# Reading side-chain swaps in a prefoldin minibinder

The target is the prefoldin alpha subunit from Marasmiineae, possibly just one domain of it, and the binder is a 63-residue miniprotein.

Target sequence: MAQQQPISLSDLDLTQLGEIKKQFEEELNHLTNSFAQLKQAQAKFKACIENVAELKPENQGKTILVPLTNSFVQHVLVDVGTGYFIQKTRPQATKHYQAKVDFIRTNLETLEDTIQKKRDNMSAVVNVIQAKLQEQTRNAAKA

Starting binder: SSSSSSSSEERKEIILRLLNILLEIASDDNRPKVEALKEKVKKSGSSADFEALAALIAEVLSE

Predicted structure:
């Protein structure tokens, strides 16, 4: 019904602005934490690529057990079977982890831009709150 | 300039992007949970979906 109208920040009172600020803070907190966790997952895949690249040529042509972090090893092994080891050649292992890194990077870069826009919007809310508090203080001094 | 972006629509897009990343990481056992939350978010896009997302990310990455 009337709930679809656009809302301008300057039209809101201090109580409404405080609620919007709190909502932005909670959302940014969740988003920043989730971003950091998924970026840590990307870093673990990058480390796996480097570990594969450091294997000596004497291991060439053999099936190589690639040690991963506890959580990622368990995750990948469940996806590919019942074993706790990954049987891949060096090029196959690198391609596998690089695909993960690339997918995560592309999506996190887009999210980083969105996070910055949300931070800018929160700053705008804070500025409006400060302006309204100054008006309130001036009006109280006249009374 | 005036931005026409809706906070509910923006929230939905953010959460769905995080869920798509999580689908890439998730095991077969966890994938249905991620897909279920993704469908819920498409309909709601509320701030409460961030709490559900955070819990699911922690569950998937702790395995």
């Amino acid at each position: 019904m009337a709930q679809q109208q656009p809302i301008s920040l300057s039209d809101l009172d201090l109580t409404q602005l405080g609620e919007i600020k709190k909502q932005f803070e909670e959302e940014l907190n969740h988003l920043t934490n989730s971003f950091a966790q998924l970026k840590q997952a990307q870093a673990k895949f990058k480390a796996c690529i480097e570990n594969v690249a450091e294997l000596k040529p004497e291991n060439q042509g053999k099936t190589i057990l690639v040690p991963l972090t506890n959580s990622f090893v368990q995750h990948v092994l469940v996806d590919v079977g019942t074993g706790y080891f990954i049987q891949k050649t060096r090029p196959q292992a690198t391609k596998h982890y690089q695909a993960k890194v690339d997918f995560i990077r592309t999506n996190l870069e887009t999210l980083e831009d969105t996070i910055q826009k949300k931070r800018d919007n929160m700053s705008a809310v804070v500025n409006v709150i400060q302006a309204k508090l100054q008006e309130q203080t001036r009006n109280a001094a006249k009374a | 300039s005036s931005s026409s972006s809706s906070s509910s629509e923006e929230r939905k897009e953010i959460i769905l992007r995080l869920l798509n990343i999580l689908l890439e990481i998730a095991s077969d056992d966890n994938r249905p949970k991620v897909e279920a939350l993704k469908e819920k978010v498409k309909k709601s896009g509320s701030s409460a979906d961030f709490e559900a997302l955070a819990a699911l990310i922690a569950e998937v990455l702790s395995e």

Every structure here is computed, and every verdict on binding is a prediction drawn from a modeled interface, not a measurement.

The binder lays helices 1 and 3 against a largely helical face of the target. On helix 1, binder I14, L18, I21 and I25 meet a greasy strip that includes target L31, L38, I104 and L111. Binder R17 hydrogen-bonds to target N107, while R11 and E24 form salt bridges with target E27 and K100. On helix 3, binder F50, I57 and L61 follow the target from E27 to Q37.

Each round makes a swap in the baseline, the best design so far, and is judged against it.

## Round 1: A54F

Binder A54, on helix 3, has no steady contact with the target. Would you expect A54F to push affinity up or down?

Prediction: Down, by a lot. The new ring reaches target N33, but binder L18 loses target S34. A bulky ring beside this polar surface may keep the helices from settling together. A54 stays.

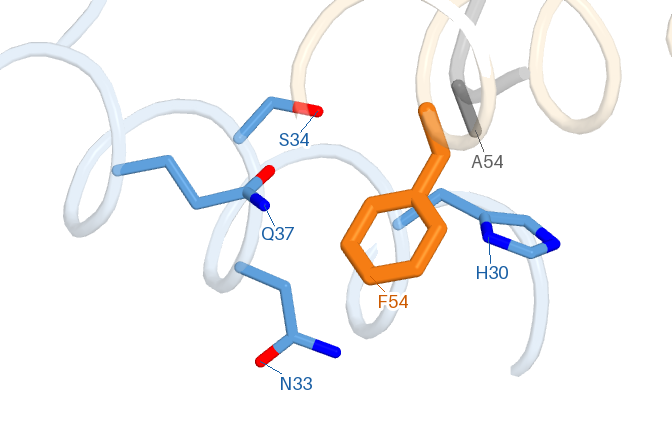
A54F near target H30, N33, S34 and Q37, with the old side chain gray, the new one orange and target residues blue. Throughout, dashed lines are the polar contacts of just the one model drawn; the text counts only contacts that most of the models share.

## Round 2: S7L

Binder S7, on helix 1, makes no lasting target contact. Does S7L leave predicted binding unchanged?

Prediction: No, binding goes up. L7 rests against target F24, and binder R11 and S47 gain hydrogen bonds to target Q23 and E27. The added greasy contact plausibly helps, despite R11 nearing the like-charged target K118 and binder L18 leaving S34. S7L joins the baseline.

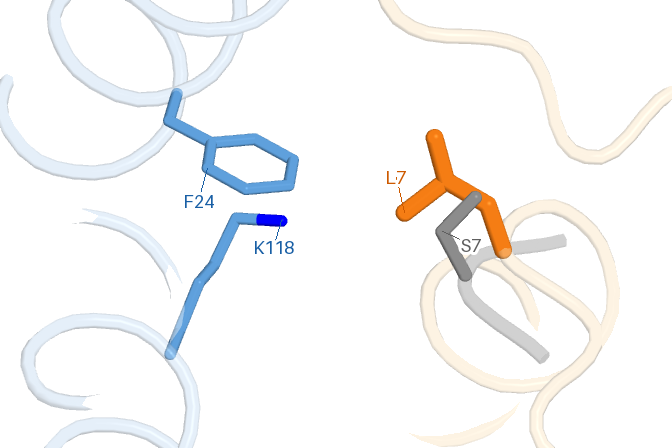
S7L with target F24 and K118.

## Round 3: F50W

Binder F50, on helix 3, lies against target E27, H30 and L31. Does F50W reduce predicted binding?

Prediction: No, it increases it. W50 keeps those neighbors and hydrogen-bonds to E27. The binder repositions: its E10 pairs with target K118 and its L18 meets S34 and L38, while L7 leaves F24 and R11 moves away from Q23 and K118. Tryptophan probably suits this partly polar patch because it combines a broad ring with an NH donor. The baseline now carries S7L/F50W.

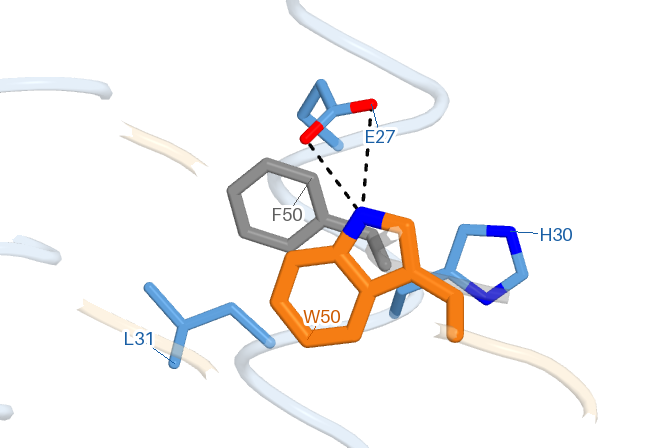
F50W with target E27, H30 and L31.

## Round 4: I57Q

Binder I57, on helix 3, touches target S34, Q37 and L38. What is your view: does I57Q raise or lower modeled affinity?

Prediction: It lowers it. Q57 hydrogen-bonds to S34 and stays beside Q37 but gives up L38. The binder shifts, and its I14, R17 and L18 lose contact with target L31, L111 and L38, respectively. The polar bond seems a poor trade for hydrophobic fit, so I57 stays.

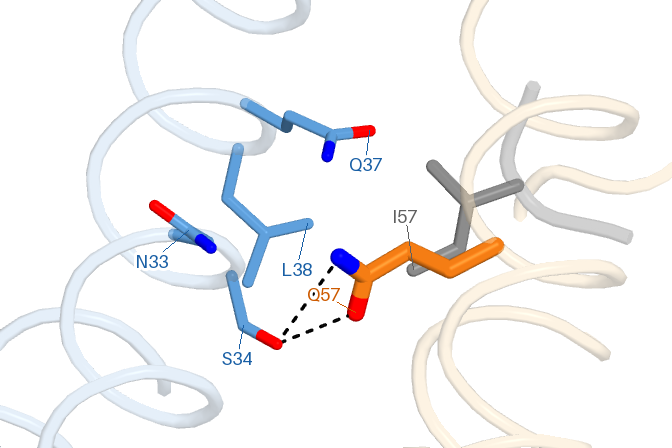
I57Q with target N33, S34, Q37 and L38.

## Round 5: I14V

Binder I14, on helix 1, contacts target L31 and T114. Is binding expected to stay the same with I14V?

Prediction: Yes, about the same. The shorter valine keeps L31 but no longer reaches T114, which suggests that the T114 contact is dispensable. Small losses along helix 3 also have little apparent cost. With no gain, the baseline keeps I14.

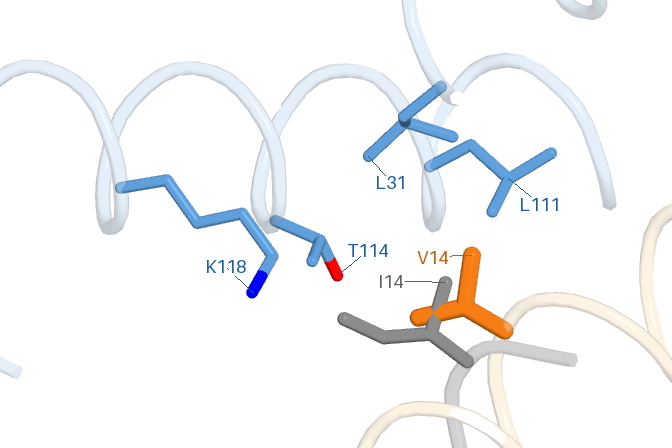
I14V with target L31, L111, T114 and K118.

## Round 6: S6F

Binder S6, on helix 1, has no regular partner on the target. Does S6F weaken modeled binding?

Prediction: No, binding holds. F6 finds no partner either, and a ring presumably adds little without a surface to cover. Binder L61 loses target A41 with no clear effect. The swap is not kept.

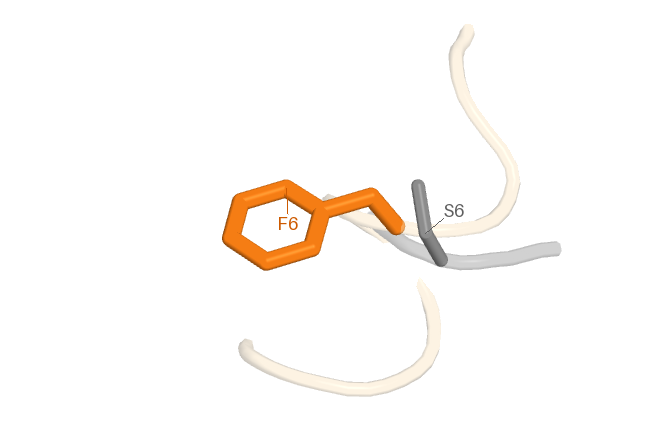
S6F, with no target residue close enough to draw.

## Round 7: R17L

In the baseline, binder R17 on helix 1 lies along target T110 and L111. Which way would you expect R17L to move affinity?

Prediction: Down. Leucine touches the same residues, but the binder moves: its L18 and I57 lose target L38, and its I21 loses I104. The local contacts do not explain the drop, though arginine's length or charge may help seat the helix. R17 stays.

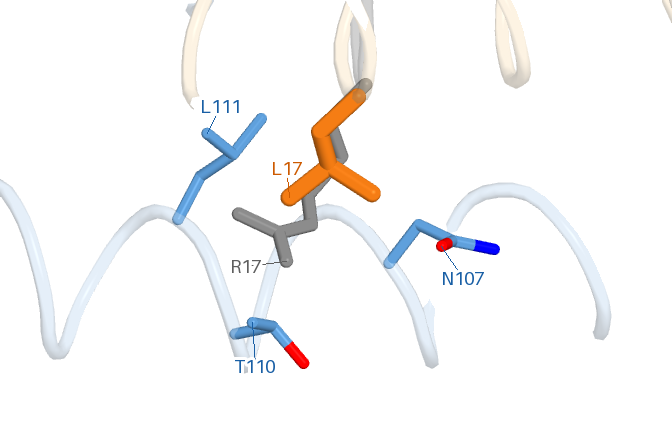
R17L with target N107, T110 and L111.

## Round 8: R11K

Binder R11, on helix 1, forms a salt bridge with target E27. Does R11K leave computed binding unchanged?

Prediction: No, it falls sharply. Lysine keeps the positive charge yet only grazes E27. The binder slips, losing the hydrogen bond from its W50 to E27, the salt bridge from its E10 to K118, and the contact from its L18 to L38. Arginine's longer reach and forked guanidinium tip probably secure a pairing that lysine cannot. R11 remains.

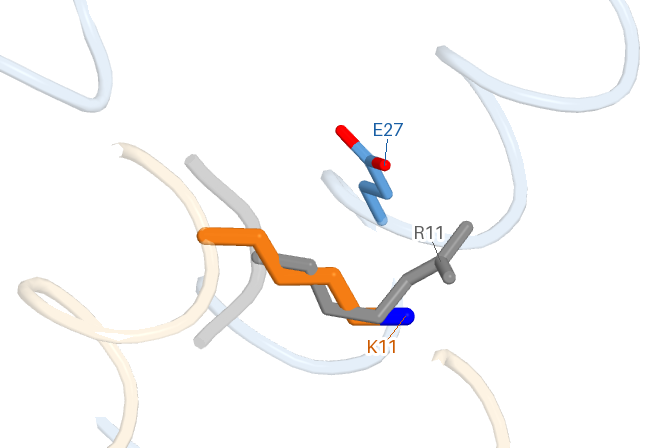
R11K with target E27.

## Round 9: D28N

Binder D28 sits in a loop, without steady target contact. Does D28N reduce predicted binding?

Prediction: No, binding is essentially level. N28 also stays clear of the target, so the lost negative charge is probably too remote to matter. The baseline is unchanged.

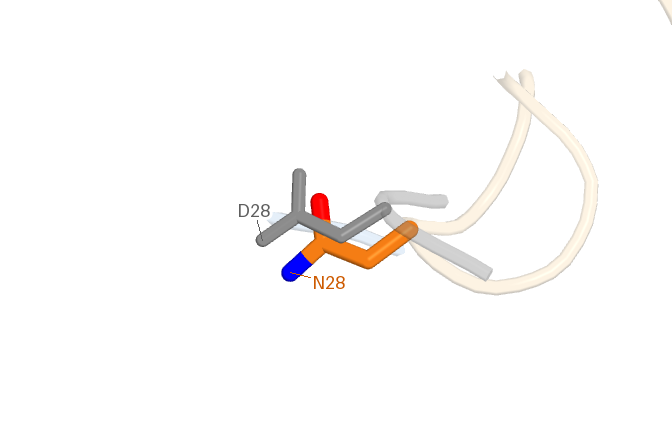
D28N, with no target residue near enough to show.

## Round 10: W50Q

Binder W50 covers target E27, H30 and L31 and hydrogen-bonds to E27. Do you think W50Q sends modeled affinity up or down?

Prediction: Far down. Glutamine merely brushes E27 and H30, losing both L31 and the hydrogen bond. Although it carries a donor, it likely lacks the broad surface needed to fill this patch. W50 stays.

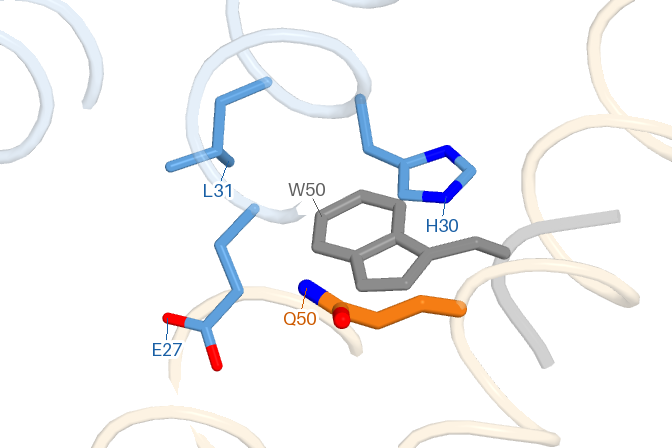
W50Q with target E27, H30 and L31.

## Round 11: I57N

Binder I57 spans the target's polar S34 and Q37 and its greasy L38. Is predicted binding unchanged by I57N?

Prediction: No, it drops steeply. N57 hydrogen-bonds to Q37 but loses S34 and L38. The binder shifts and sheds the same helix 1 contacts as with I57Q, and a new backbone hydrogen bond between binder E63 and target K44 does not make up for it. Asparagine appears too short and polar to cover L38. I57 is retained.

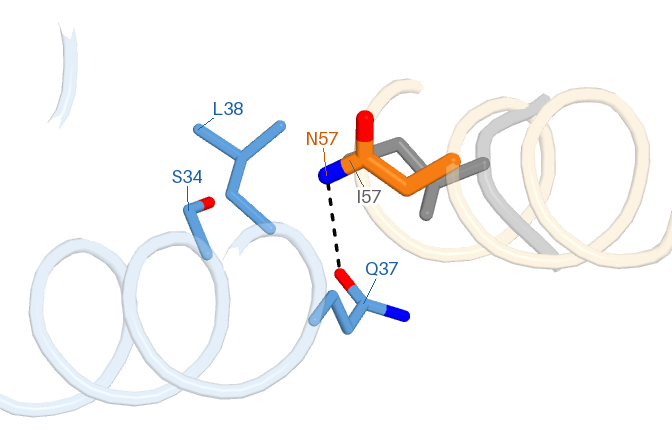
I57N with target S34, Q37 and L38.

## Round 12: E51R

Binder E51, on helix 3, makes no persistent target contact. Is E51R expected to reduce binding?

Prediction: No, binding holds about steady. R51 does not engage the target either, so even a charge reversal seems to matter little here. The baseline keeps E51.

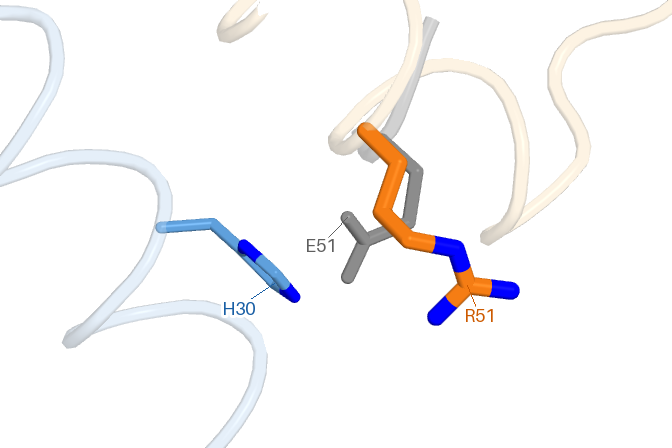
E51R with target H30.

## Round 13: R17N

Binder R17 extends across target T110 and L111. Would you expect affinity to rise or fall with R17N?

Prediction: It falls. N17 has no steady target contact. Helix 3 gains contacts with target Q37, Q40 and K44, but binder L18 loses S34 and L38, and binder I21 loses I104. As with leucine, a shorter, uncharged residue seems to loosen the neighboring hydrophobic contacts. R17 remains.

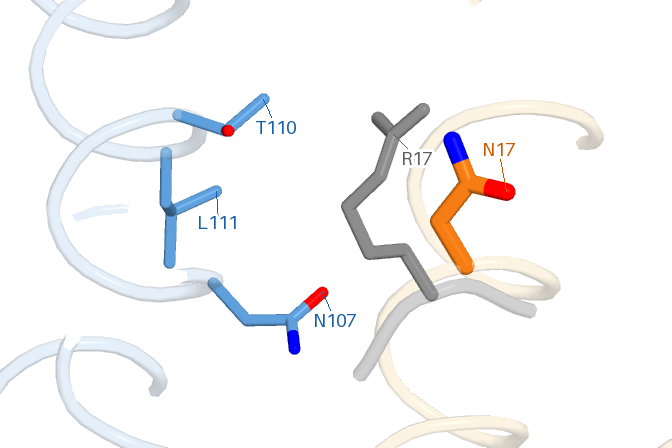
R17N with target N107, T110 and L111.

## Round 14: L53V

Binder L53, on helix 3, only skims target S34. Does L53V leave modeled binding as it is?

Prediction: Yes, roughly unchanged. Valine loses that faint contact, which probably contributed little. The swap is not carried forward.

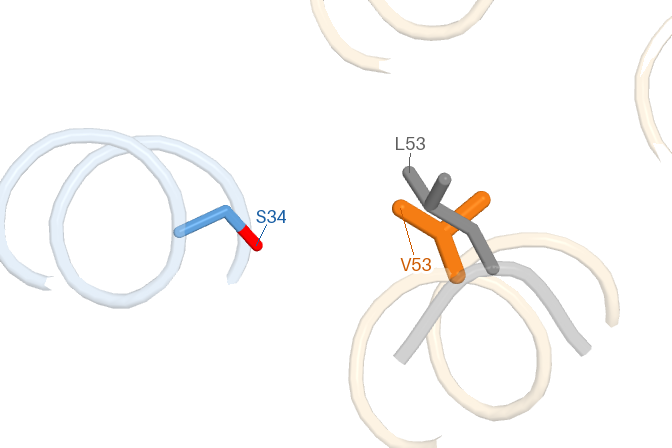
L53V with target S34.

## Round 15: W50I

Binder W50 sets its ring against target E27, H30 and L31, donating a hydrogen bond to E27. Does W50I reduce predicted binding?

Prediction: Yes, greatly. I50 still touches E27 and H30 but misses L31 and has no side-chain donor. New contacts from binder I14 to target L111 and from binder E51 to H30 do not compensate. Since both isoleucine and glutamine fare poorly, a large aromatic ring seems to matter more than greasiness or polarity alone. W50 is kept.

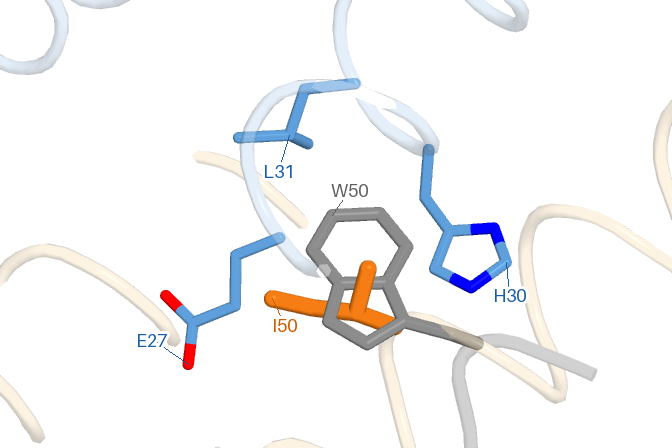
W50I with target E27, H30 and L31.

## Round 16: I25V

Binder I25, on helix 1, meets target F45 and I104. In your opinion, does I25V push computed affinity up or down?

Prediction: Neither direction, it seems. Valine keeps F45 and loses I104. Binder I21 still covers I104, which may be why the trim is tolerated. The baseline keeps I25.

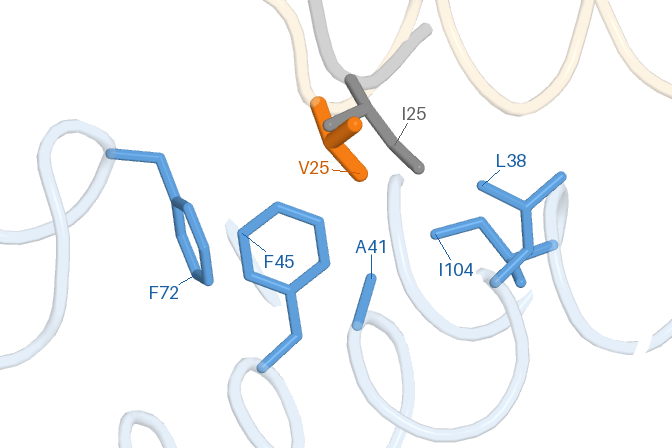
I25V with target L38, A41, F45, F72 and I104.

## Round 17: I57K

Binder I57 nestles against target S34, Q37 and L38. Does expected binding stay the same with I57K?

Prediction: No, it goes far down. K57 hydrogen-bonds to S34 and Q37 but loses L38. The binder is displaced, and its R17, L18 and I21 lose target L111, L38 and I104, respectively. As with glutamine and asparagine, new hydrogen bonds apparently cannot replace hydrophobic cover. I57 stays.

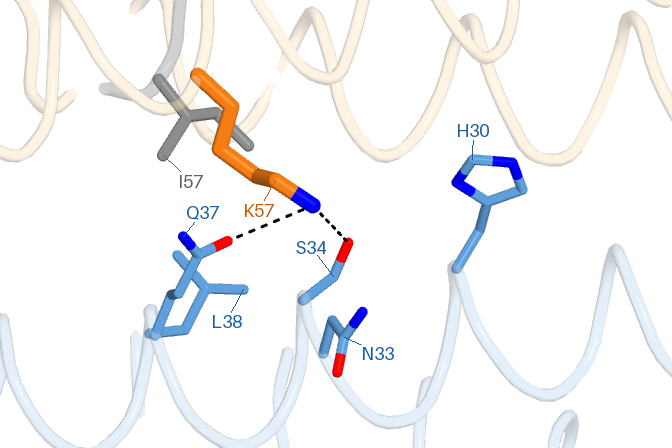
I57K with target H30, N33, S34, Q37 and L38.

## The resulting design: S7L/F50W

The best design carries S7L/F50W. It is predicted to bind far better than the starting design, and its interface is modeled with confidence. Here binder L7 lies against target Q23, rather than the F24 it first met.

Final binder: SSSSSSLSEERKEIILRLLNILLEIASDDNRPKVEALKEKVKKSGSSADWEALAALIAEVLSE

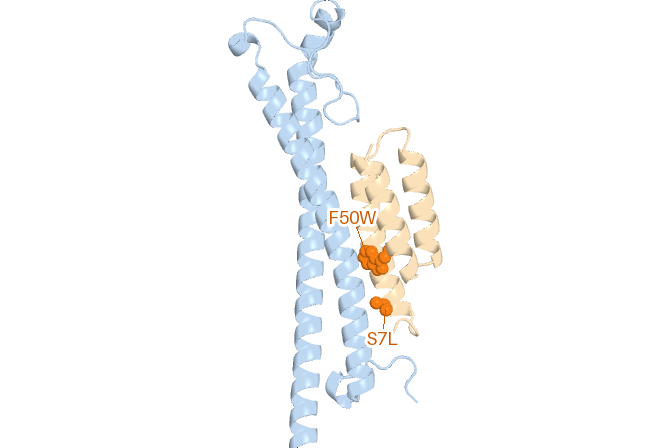
The final complex, with the target pale blue, the binder pale orange and the changed side chains, L7 and W50, as orange spheres.

## What this target wants

The predictions favor a hydrophobic center flanked by specific polar pairings. Binder I14, L18, I21 and I25 cover the strip formed by target L31, L38, F45, I104, L108 and L111. Valine is tolerated at 14 or 25, while L18 and I21 are never swapped, so their role rests on contacts alone. Binder position 57 favors isoleucine against target L38 over every polar replacement tried.

Around target E27, the predictions favor arginine at binder position 11 and a large aromatic at 50, with tryptophan ahead of phenylalanine. They also prefer leucine to serine at 7, and arginine to leucine or asparagine at 17. Binder E10 and E24 supply modeled salt bridges to target K118 and K100, though neither is tested by a swap.

The changes to avoid, by these predictions, are phenylalanine at binder position 54, lysine at 11, shortening 17, removing the ring at 50, and trading the hydrophobic contact at 57 for hydrogen bonds. The swaps tried at 6, 28, 51 and 53, where the binder has little or no target contact, leave predicted binding about where it is.